Scientist: The target is a bacterial OmpA-like domain-containing protein, with this sequence: MGVIRQISQVLQQESGMNLKIVGHTDADGSDENNLALSQKRAEAVKNALVSVYGIDANRLRAEGKGETEPVADNTTTDGKAQNRRVEFIKI

The starting binder is a nanobody, numbered sequentially along its chain: EVQLVESGGGLVQPGGSLRLSCVGSGRNFGDLLFGWYRQAPGQEPEFLARITTSGKTYYADSVKGRFTISRDLAKSTVYLQMDYLKPEDTAVYYCNALFLRRLLAAWGQGTQVTVSS

A model of the two together, with the target as the first chain:
């Protein structure tokens, strides 16, 4: 069972829960391109929850942050992989 | 990274009880949502129970009132107490951890529960 399906079950169980879906990139590339990429990444996750699992779109907000919020070292392959991520935050 | 190891499965008679344990390793055990699923041969996995980071619990209708999920944060362990077991509860039982903020899940390898006279 995939992670997106499990998140959909959590949302169905906690009917009052709303989530912000935040996309992130590593530091490779331009700020402008990374912001757009991160936004598209967040929107893809939202669209999967809505279209595949029937979650009300009004419960989800998609946002891109580009490379502005790193969690690891952007000079290493492993660190960049950790920064290329999607986060779910309660709102 | 979180790794999970289930134990406590076995053979039990109808009407009996069994307690499954799931020991987790890794950081931030208290930040995870834990769940139990089961799968019988040739069937899709079935959600059974979930415990959230705040300790709130949810159950599938098929097990509500008979199964209880709990956790012991000091022992990094999640439990599934199963009471009034029926032959239809026979399956492989899996524990699962979901790290919502990181879009990550971990699964145990499963433990067999067989309810038979």
């Amino acid at each position: 069972m995939g992670v997106i399906r499990q998140i959909s079950q959590v949302l169905q169980q906690e009917s009052g829960m709303n989530l912000k879906i935040v996309g992130h990139t590593d530091a490779d590339g331009s700020d402008e391109n990374n912001l757009a990429l991160s936004q598209k990444r967040a929107e893809a996750v939202k669209n999967a929850l809505v279209s595949v699992y029937g979650i009300d779109a009004n419960r989800l907000r998609a946002e891109g942050k580009g490379e502005t919020e790193p969690v690891a070292d952007n000079t290493t392959t492993d660190g960049k992989a950790q920064n290329r991520r999607v986060e779910f935050i309660k709102i | 990274e979180v790794q999970l190891v289930e134990s406590g499965g076995g053979l039990v008679q109808p009407g009996g009880s069994l307690r499954l344990s799931c020991v987790g390793s890794g950081r931030n055990f208290g930040d995870l949502l834990f769940g139990w699923y089961r799968q019988a041969p040739g069937q899709e996995p079935e959600f059974l129970a979930r415990i959230t980071t705040s300790g709130k619990t949810y159950y599938a209708d098929s097990v509500k009132g008979r199964f209880t999920i709990s956790r012991d944060l000091a022992k990094s362990t999640v439990y599934l107490q199963m009471d009034y077991l029926k032959p239809e509860d026979t399956a492989v039982y899996y524990c699962n951890a979901l790290f919502l903020r990181r879009l990550l899940a971990a699964w145990g390898q499963g433990t067999q529960v067989t309810v038979s006279s």

Colleague: All structures and outcomes here are computed predictions, and none has been confirmed by experiment.

Scientist: What happens with Arg50→Trp and Tyr58→Gln together in the binder's CDR2?

Colleague: Predicted binding is far weaker. Arg50 hydrogen-bonds to target Gln9 and Gln13 and rests against Val10, while Tyr58 lies against target Gln13 and Glu14, hydrogen-bonding to the latter. The variant has no reliable placement on the target, and neither swap can be blamed individually.

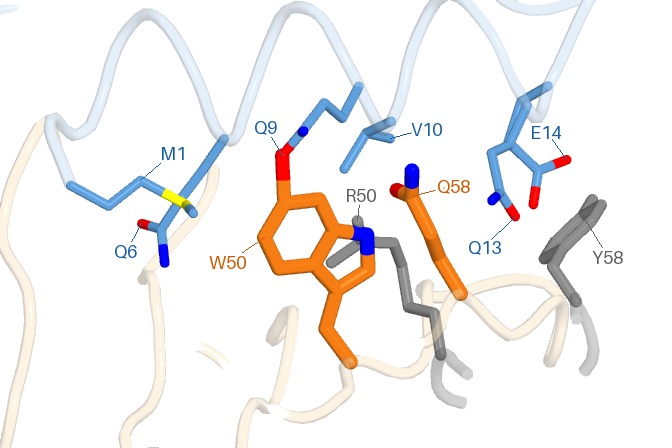
Arg50→Trp and Tyr58→Gln near target Gln9, Val10, Gln13 and Glu14, with old side chains gray, new ones orange and target residues blue. Each close-up shows one of several predicted models, with close polar atoms joined by dashes; only those that persist from model to model count as bonds in the text.

Scientist: And Arg50→Tyr with Leu103→Phe in CDR3?

Colleague: The calculation strongly disfavors the pair. Leu103 sits on a hydrophobic patch formed by target Val3, Ile4, Ile7 and Phe88, so this variant alters both a polar site and a nonpolar one. Its position is uncertain, and the two effects cannot be separated here.

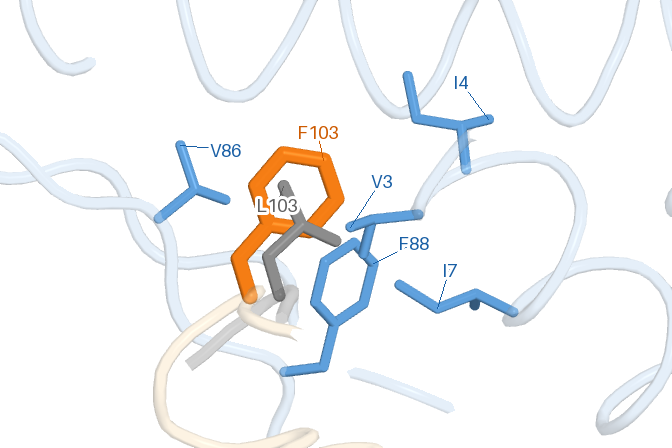
Leu103→Phe beside target Val3, Ile4, Ile7, Val86 and Phe88.

Scientist: What about Leu98→Met in CDR3?

Colleague: It is predicted to weaken binding greatly. Leu98 nestles against Gln6 and Ile7 on the target's helix, and with methionine no dependable arrangement emerges. Both are hydrophobic, so leucine's compact, branched shape may be what matters.

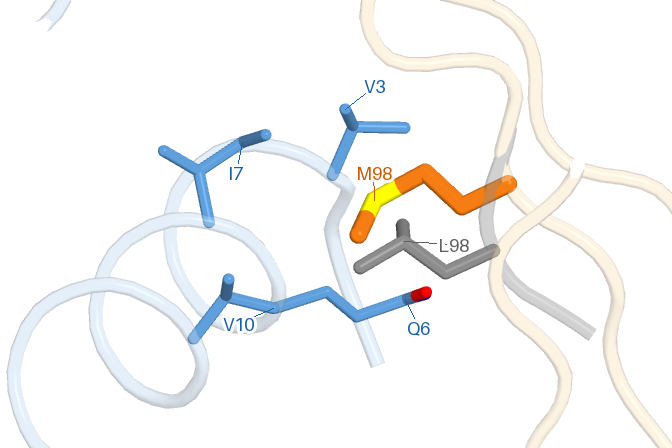
Leu98→Met beside target Gln6 and Ile7.

Scientist: Further along that loop, how does Arg101→Pro fare?

Colleague: It comes out behind in the prediction. Arg101 forms a salt bridge with Glu87 on a target strand. Proline cannot supply that charge and also constrains the backbone, though the modelled complex is too uncertain to show which matters.

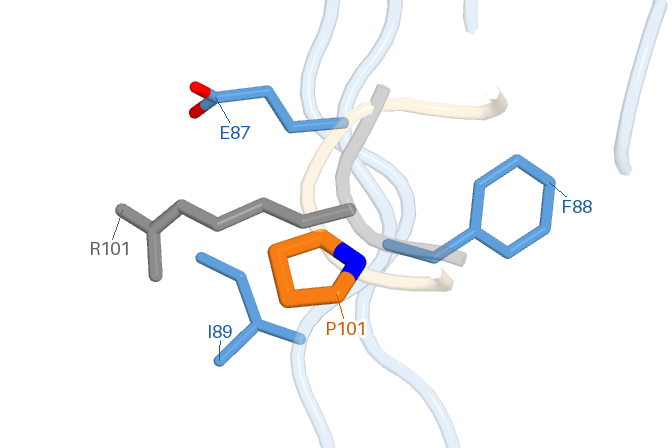
Arg101→Pro beside target Glu87 and Phe88.

Scientist: And Arg101→Gly?

Colleague: Predicted binding is weaker here too, again without a trustworthy placement. Glycine is flexible and proline rigid, but neither can pair with target Glu87, so the missing salt bridge is a plausible common cause.

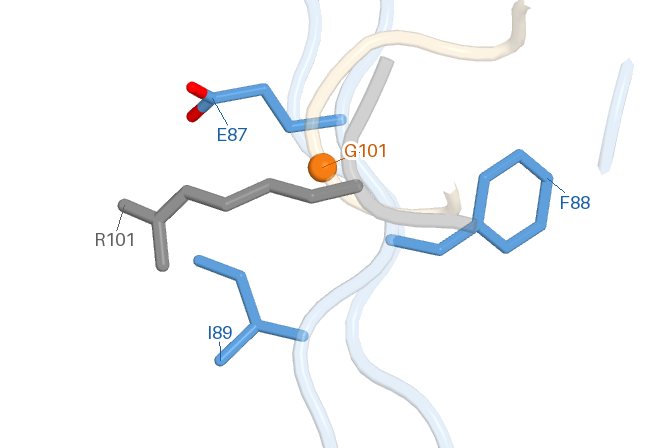
Arg101→Gly beside target Glu87 and Phe88.

Scientist: What does Leu103→Ile do?

Colleague: It is predicted to impair binding, and the starting design remains the parent sequence. Isoleucine branches closer to the backbone, which may suit the patch around target Ile7 and Phe88 less well. The new contacts cannot be read with confidence.

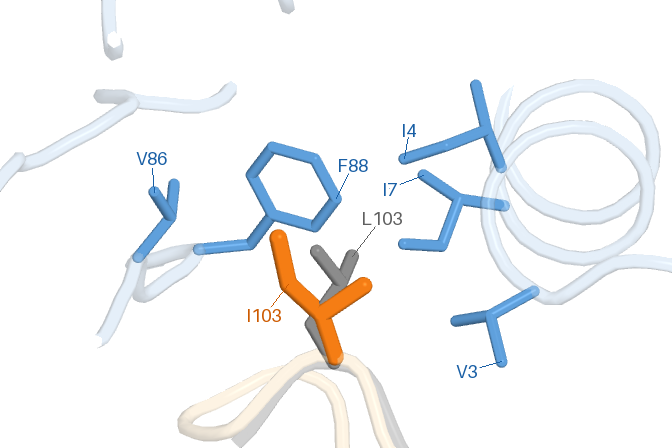
Leu103→Ile beside target Val3, Ile4, Ile7 and Phe88.

Scientist: And Leu103→Phe on its own?

Colleague: Predicted binding is far stronger, and this becomes the parent sequence. Phenylalanine keeps the contacts with target Val3, Ile4, Ile7 and Phe88 and also reaches Val86. The larger ring probably fills the patch between helix and strand more fully. This also points to Arg50→Tyr as the liability in the earlier pair.

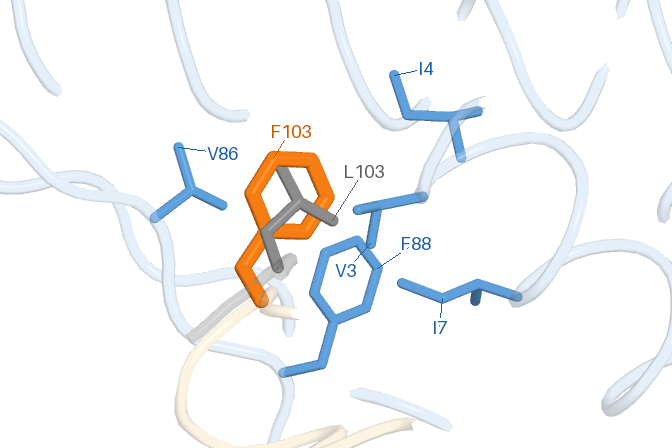
Leu103→Phe beside target Val3, Ile4, Ile7, Val86 and Phe88.

Scientist: Back in CDR2, what about Tyr58→Ser?

Colleague: That variant falls far behind in the prediction. Serine still touches target Gln13 but loses both the packing and the hydrogen bond with Glu14, and binder Arg50 loses its hydrogen bond to Gln13. A hydroxyl on so short a side chain apparently cannot stand in for tyrosine's.

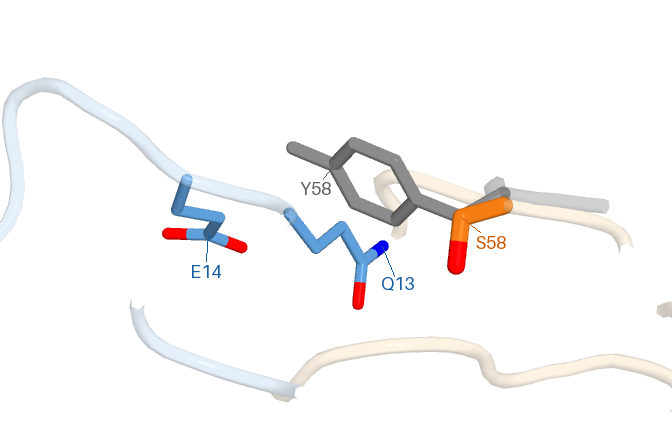
Tyr58→Ser beside target Gln13 and Glu14.

Scientist: How does nearby Lys56→Arg compare?

Colleague: It is predicted to strengthen binding and is carried forward. Lysine only grazes target Glu14, whereas arginine forms a salt bridge with it. The charge is the same, so the likely advantage is arginine's longer reach and broad guanidinium group, which pairs well with a carboxylate.

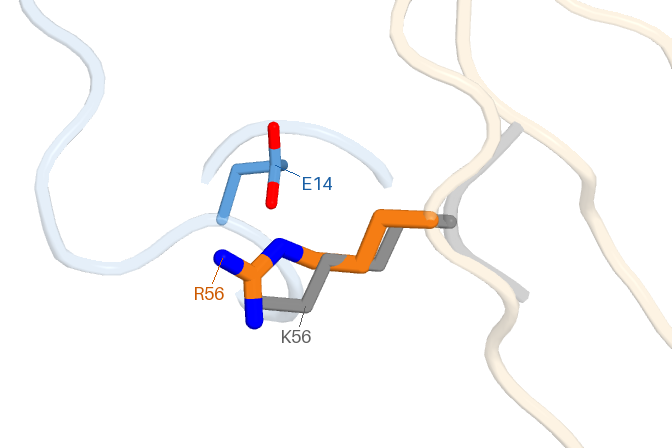
Lys56→Arg beside target Glu14.

Scientist: What happens with Leu98→Phe in CDR3?

Colleague: The calculation disfavors it heavily. Leucine's fit against target Gln6 and Ile7 gives way to a complex with no well-defined arrangement. Taken with methionine, this suggests a site that is selective about shape and has little room for a longer or bulkier group.

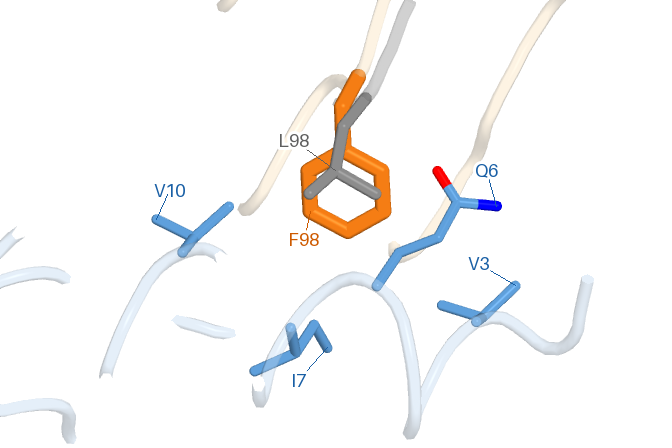
Leu98→Phe beside target Gln6 and Ile7.

Scientist: And Leu104→Ser in the same loop?

Colleague: It comes out ahead in the prediction and joins the parent sequence. Both leucine and serine make only glancing contact with target Val3, so the contacts do not explain the gain.

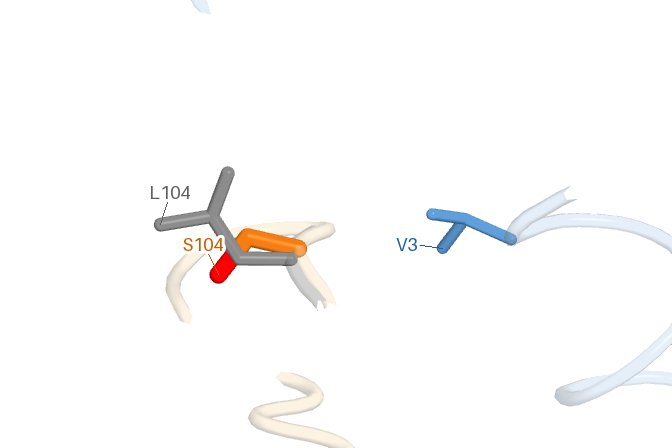
Leu104→Ser beside target Val3.

Scientist: What about Tyr58→Phe in CDR2 combined with Leu100→Gly in CDR3?

Colleague: Together they are predicted to impair binding severely. In the parent sequence, Tyr58 hydrogen-bonds to target Glu14 and the backbone of Gln13, while Leu100 leans on target Ile7 and makes a backbone hydrogen bond with Phe88. The variant removes both a hydroxyl and a hydrophobic side chain, and its uncertain placement leaves their shares unresolved.

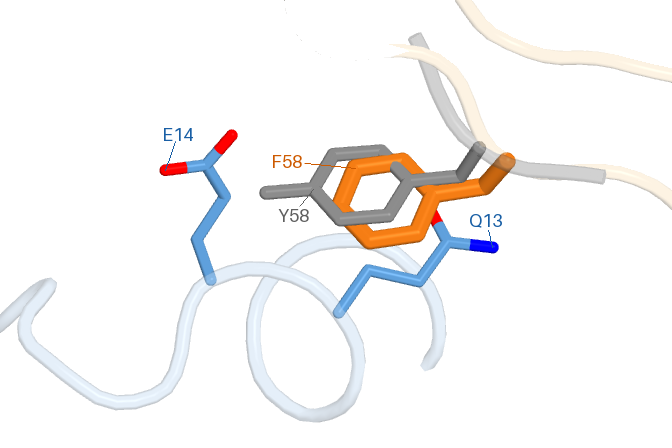
Tyr58→Phe beside target Gln13 and Glu14.

Scientist: And Tyr58→Val alone?

Colleague: Predicted binding is weaker. Valine stays against target Gln13 but makes neither of tyrosine's hydrogen bonds and no longer reaches Glu14. As with serine, the side chain seems too short to span both residues.

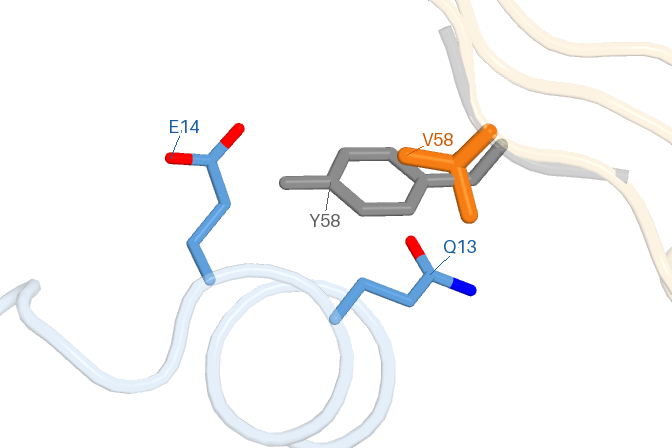
Tyr58→Val beside target Gln13 and Glu14.

Scientist: How does Arg50→Lys fare in CDR2?

Colleague: It is predicted to weaken binding sharply. Lysine lies against target Val10 and Gln13 but lacks arginine's hydrogen bond to Gln13. Positive charge alone appears insufficient, and the geometry of arginine's hydrogen-bond donors probably matters.

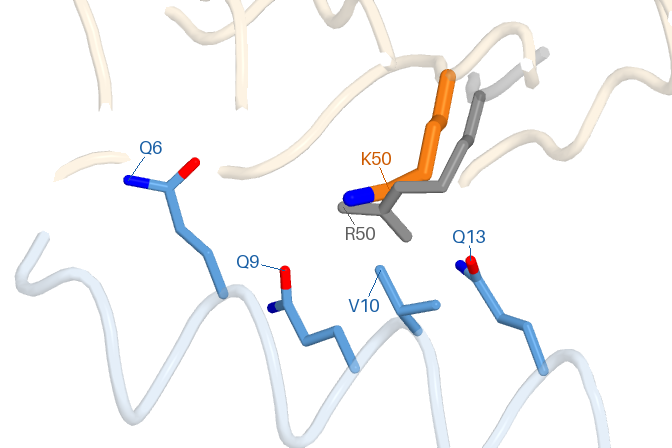
Arg50→Lys beside target Gln9, Val10 and Gln13.

Scientist: What does Ala105→Leu do in CDR3?

Colleague: The calculation disfavors it. Alanine just brushes target Val3 and Gln6, while leucine presses against both. Binder Tyr37 also gains a hydrogen bond to target Gln6, and binder Leu100 gains contact with target Phe88. These additions do not account for the result, and they show that more contact need not mean stronger predicted binding.

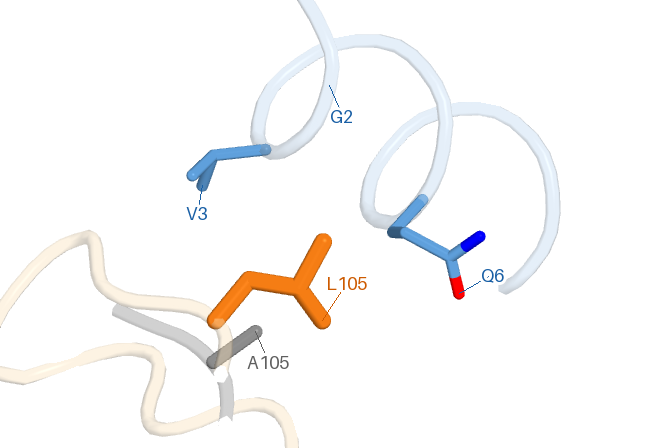
Ala105→Leu beside target Val3 and Gln6.

Scientist: What about Leu33→Ile in CDR1 with Phe99→Asp in CDR3?

Colleague: The pair is predicted to improve binding and enters the parent sequence. Isoleucine rests on target Val10 as leucine does, and neither residue at binder position 99 touches the target consistently. Binder Arg50 regains a hydrogen bond to target Gln9, which may contribute, but neither swap can be credited separately.

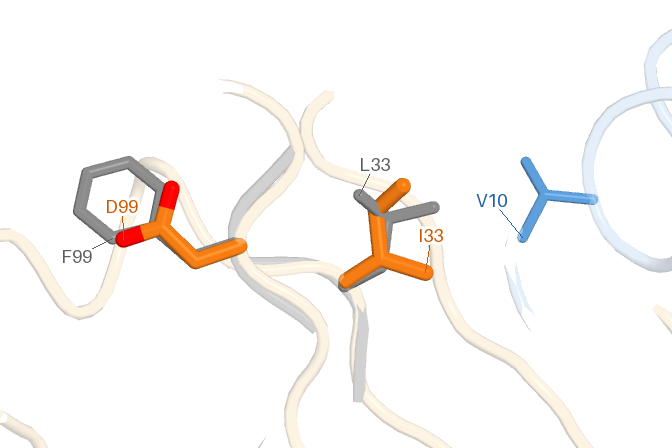
Leu33→Ile and Phe99→Asp, shown with target Val10.

Scientist: And Leu100→Gly by itself?

Colleague: Predicted binding is much weaker, so the parent sequence stays. Glycine keeps the backbone hydrogen bond with target Phe88 but loses contact with Ile7. Binder Phe103 also loses contact with Ile7, and binder Thr53 loses a hydrogen bond to target Lys90, suggesting that leucine helps seat the surrounding interface. This swap could explain the earlier result with Tyr58→Phe, leaving that swap's own effect unknown.

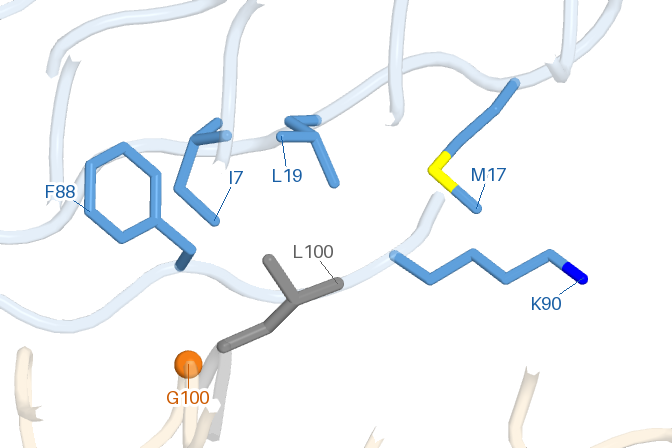
Leu100→Gly beside target Ile7, Phe88 and Lys90.

Scientist: Which design is best overall?

Colleague: The one carrying Leu33→Ile, Lys56→Arg, Phe99→Asp, Leu103→Phe and Leu104→Ser. Its interface is modelled with confidence, and its predicted binding is far stronger than the starting design's. Its sequence is: EVQLVESGGGLVQPGGSLRLSCVGSGRNFGDLIFGWYRQAPGQEPEFLARITTSGRTYYADSVKGRFTISRDLAKSTVYLQMDYLKPEDTAVYYCNALDLRRFSAAWGQGTQVTVSS

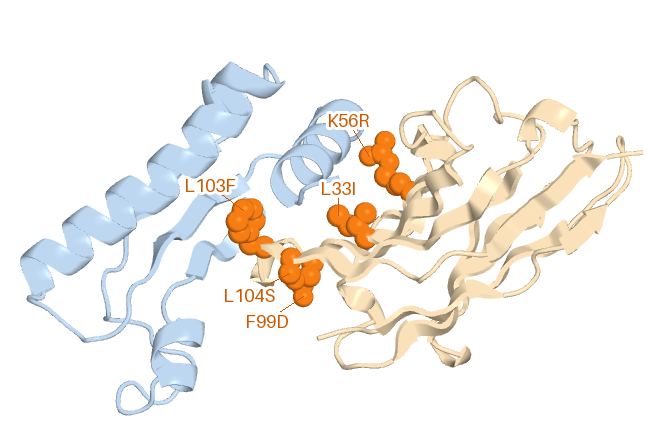
The whole final complex, with the target pale blue, the binder pale orange and side chains that differ from the start as orange spheres.

Scientist: So what does this target want from a binder?

Colleague: The predictions favor well-fitted hydrophobic side chains in CDR3: phenylalanine at 103 over target Val3, Ile4, Ile7, Val86 and Phe88, with leucines at 98 and 100 against Ile7. Beside them, Arg101 pairs with target Glu87, and the backbones of binder residues 100 and 101 hydrogen-bond to Phe88.

In CDR2 they favor long side chains that donate hydrogen bonds: Arg50 for target Gln9 and Gln13, and Arg56 and Tyr58 for Glu14. Ile33 with Asp99 is favored as a pair, and Ser104 for no evident reason. Binder Tyr37, Phe47, Thr52, Thr53 and Asn96 also make contacts, but no variant tests them.

The predictions argue against replacing Arg50, shortening Tyr58, stripping the side chain from Leu100 or Arg101, and putting leucine at 105. Even similar chemistry is no guarantee, since methionine or phenylalanine at 98, isoleucine at 103 and lysine at 50 all weaken predicted binding.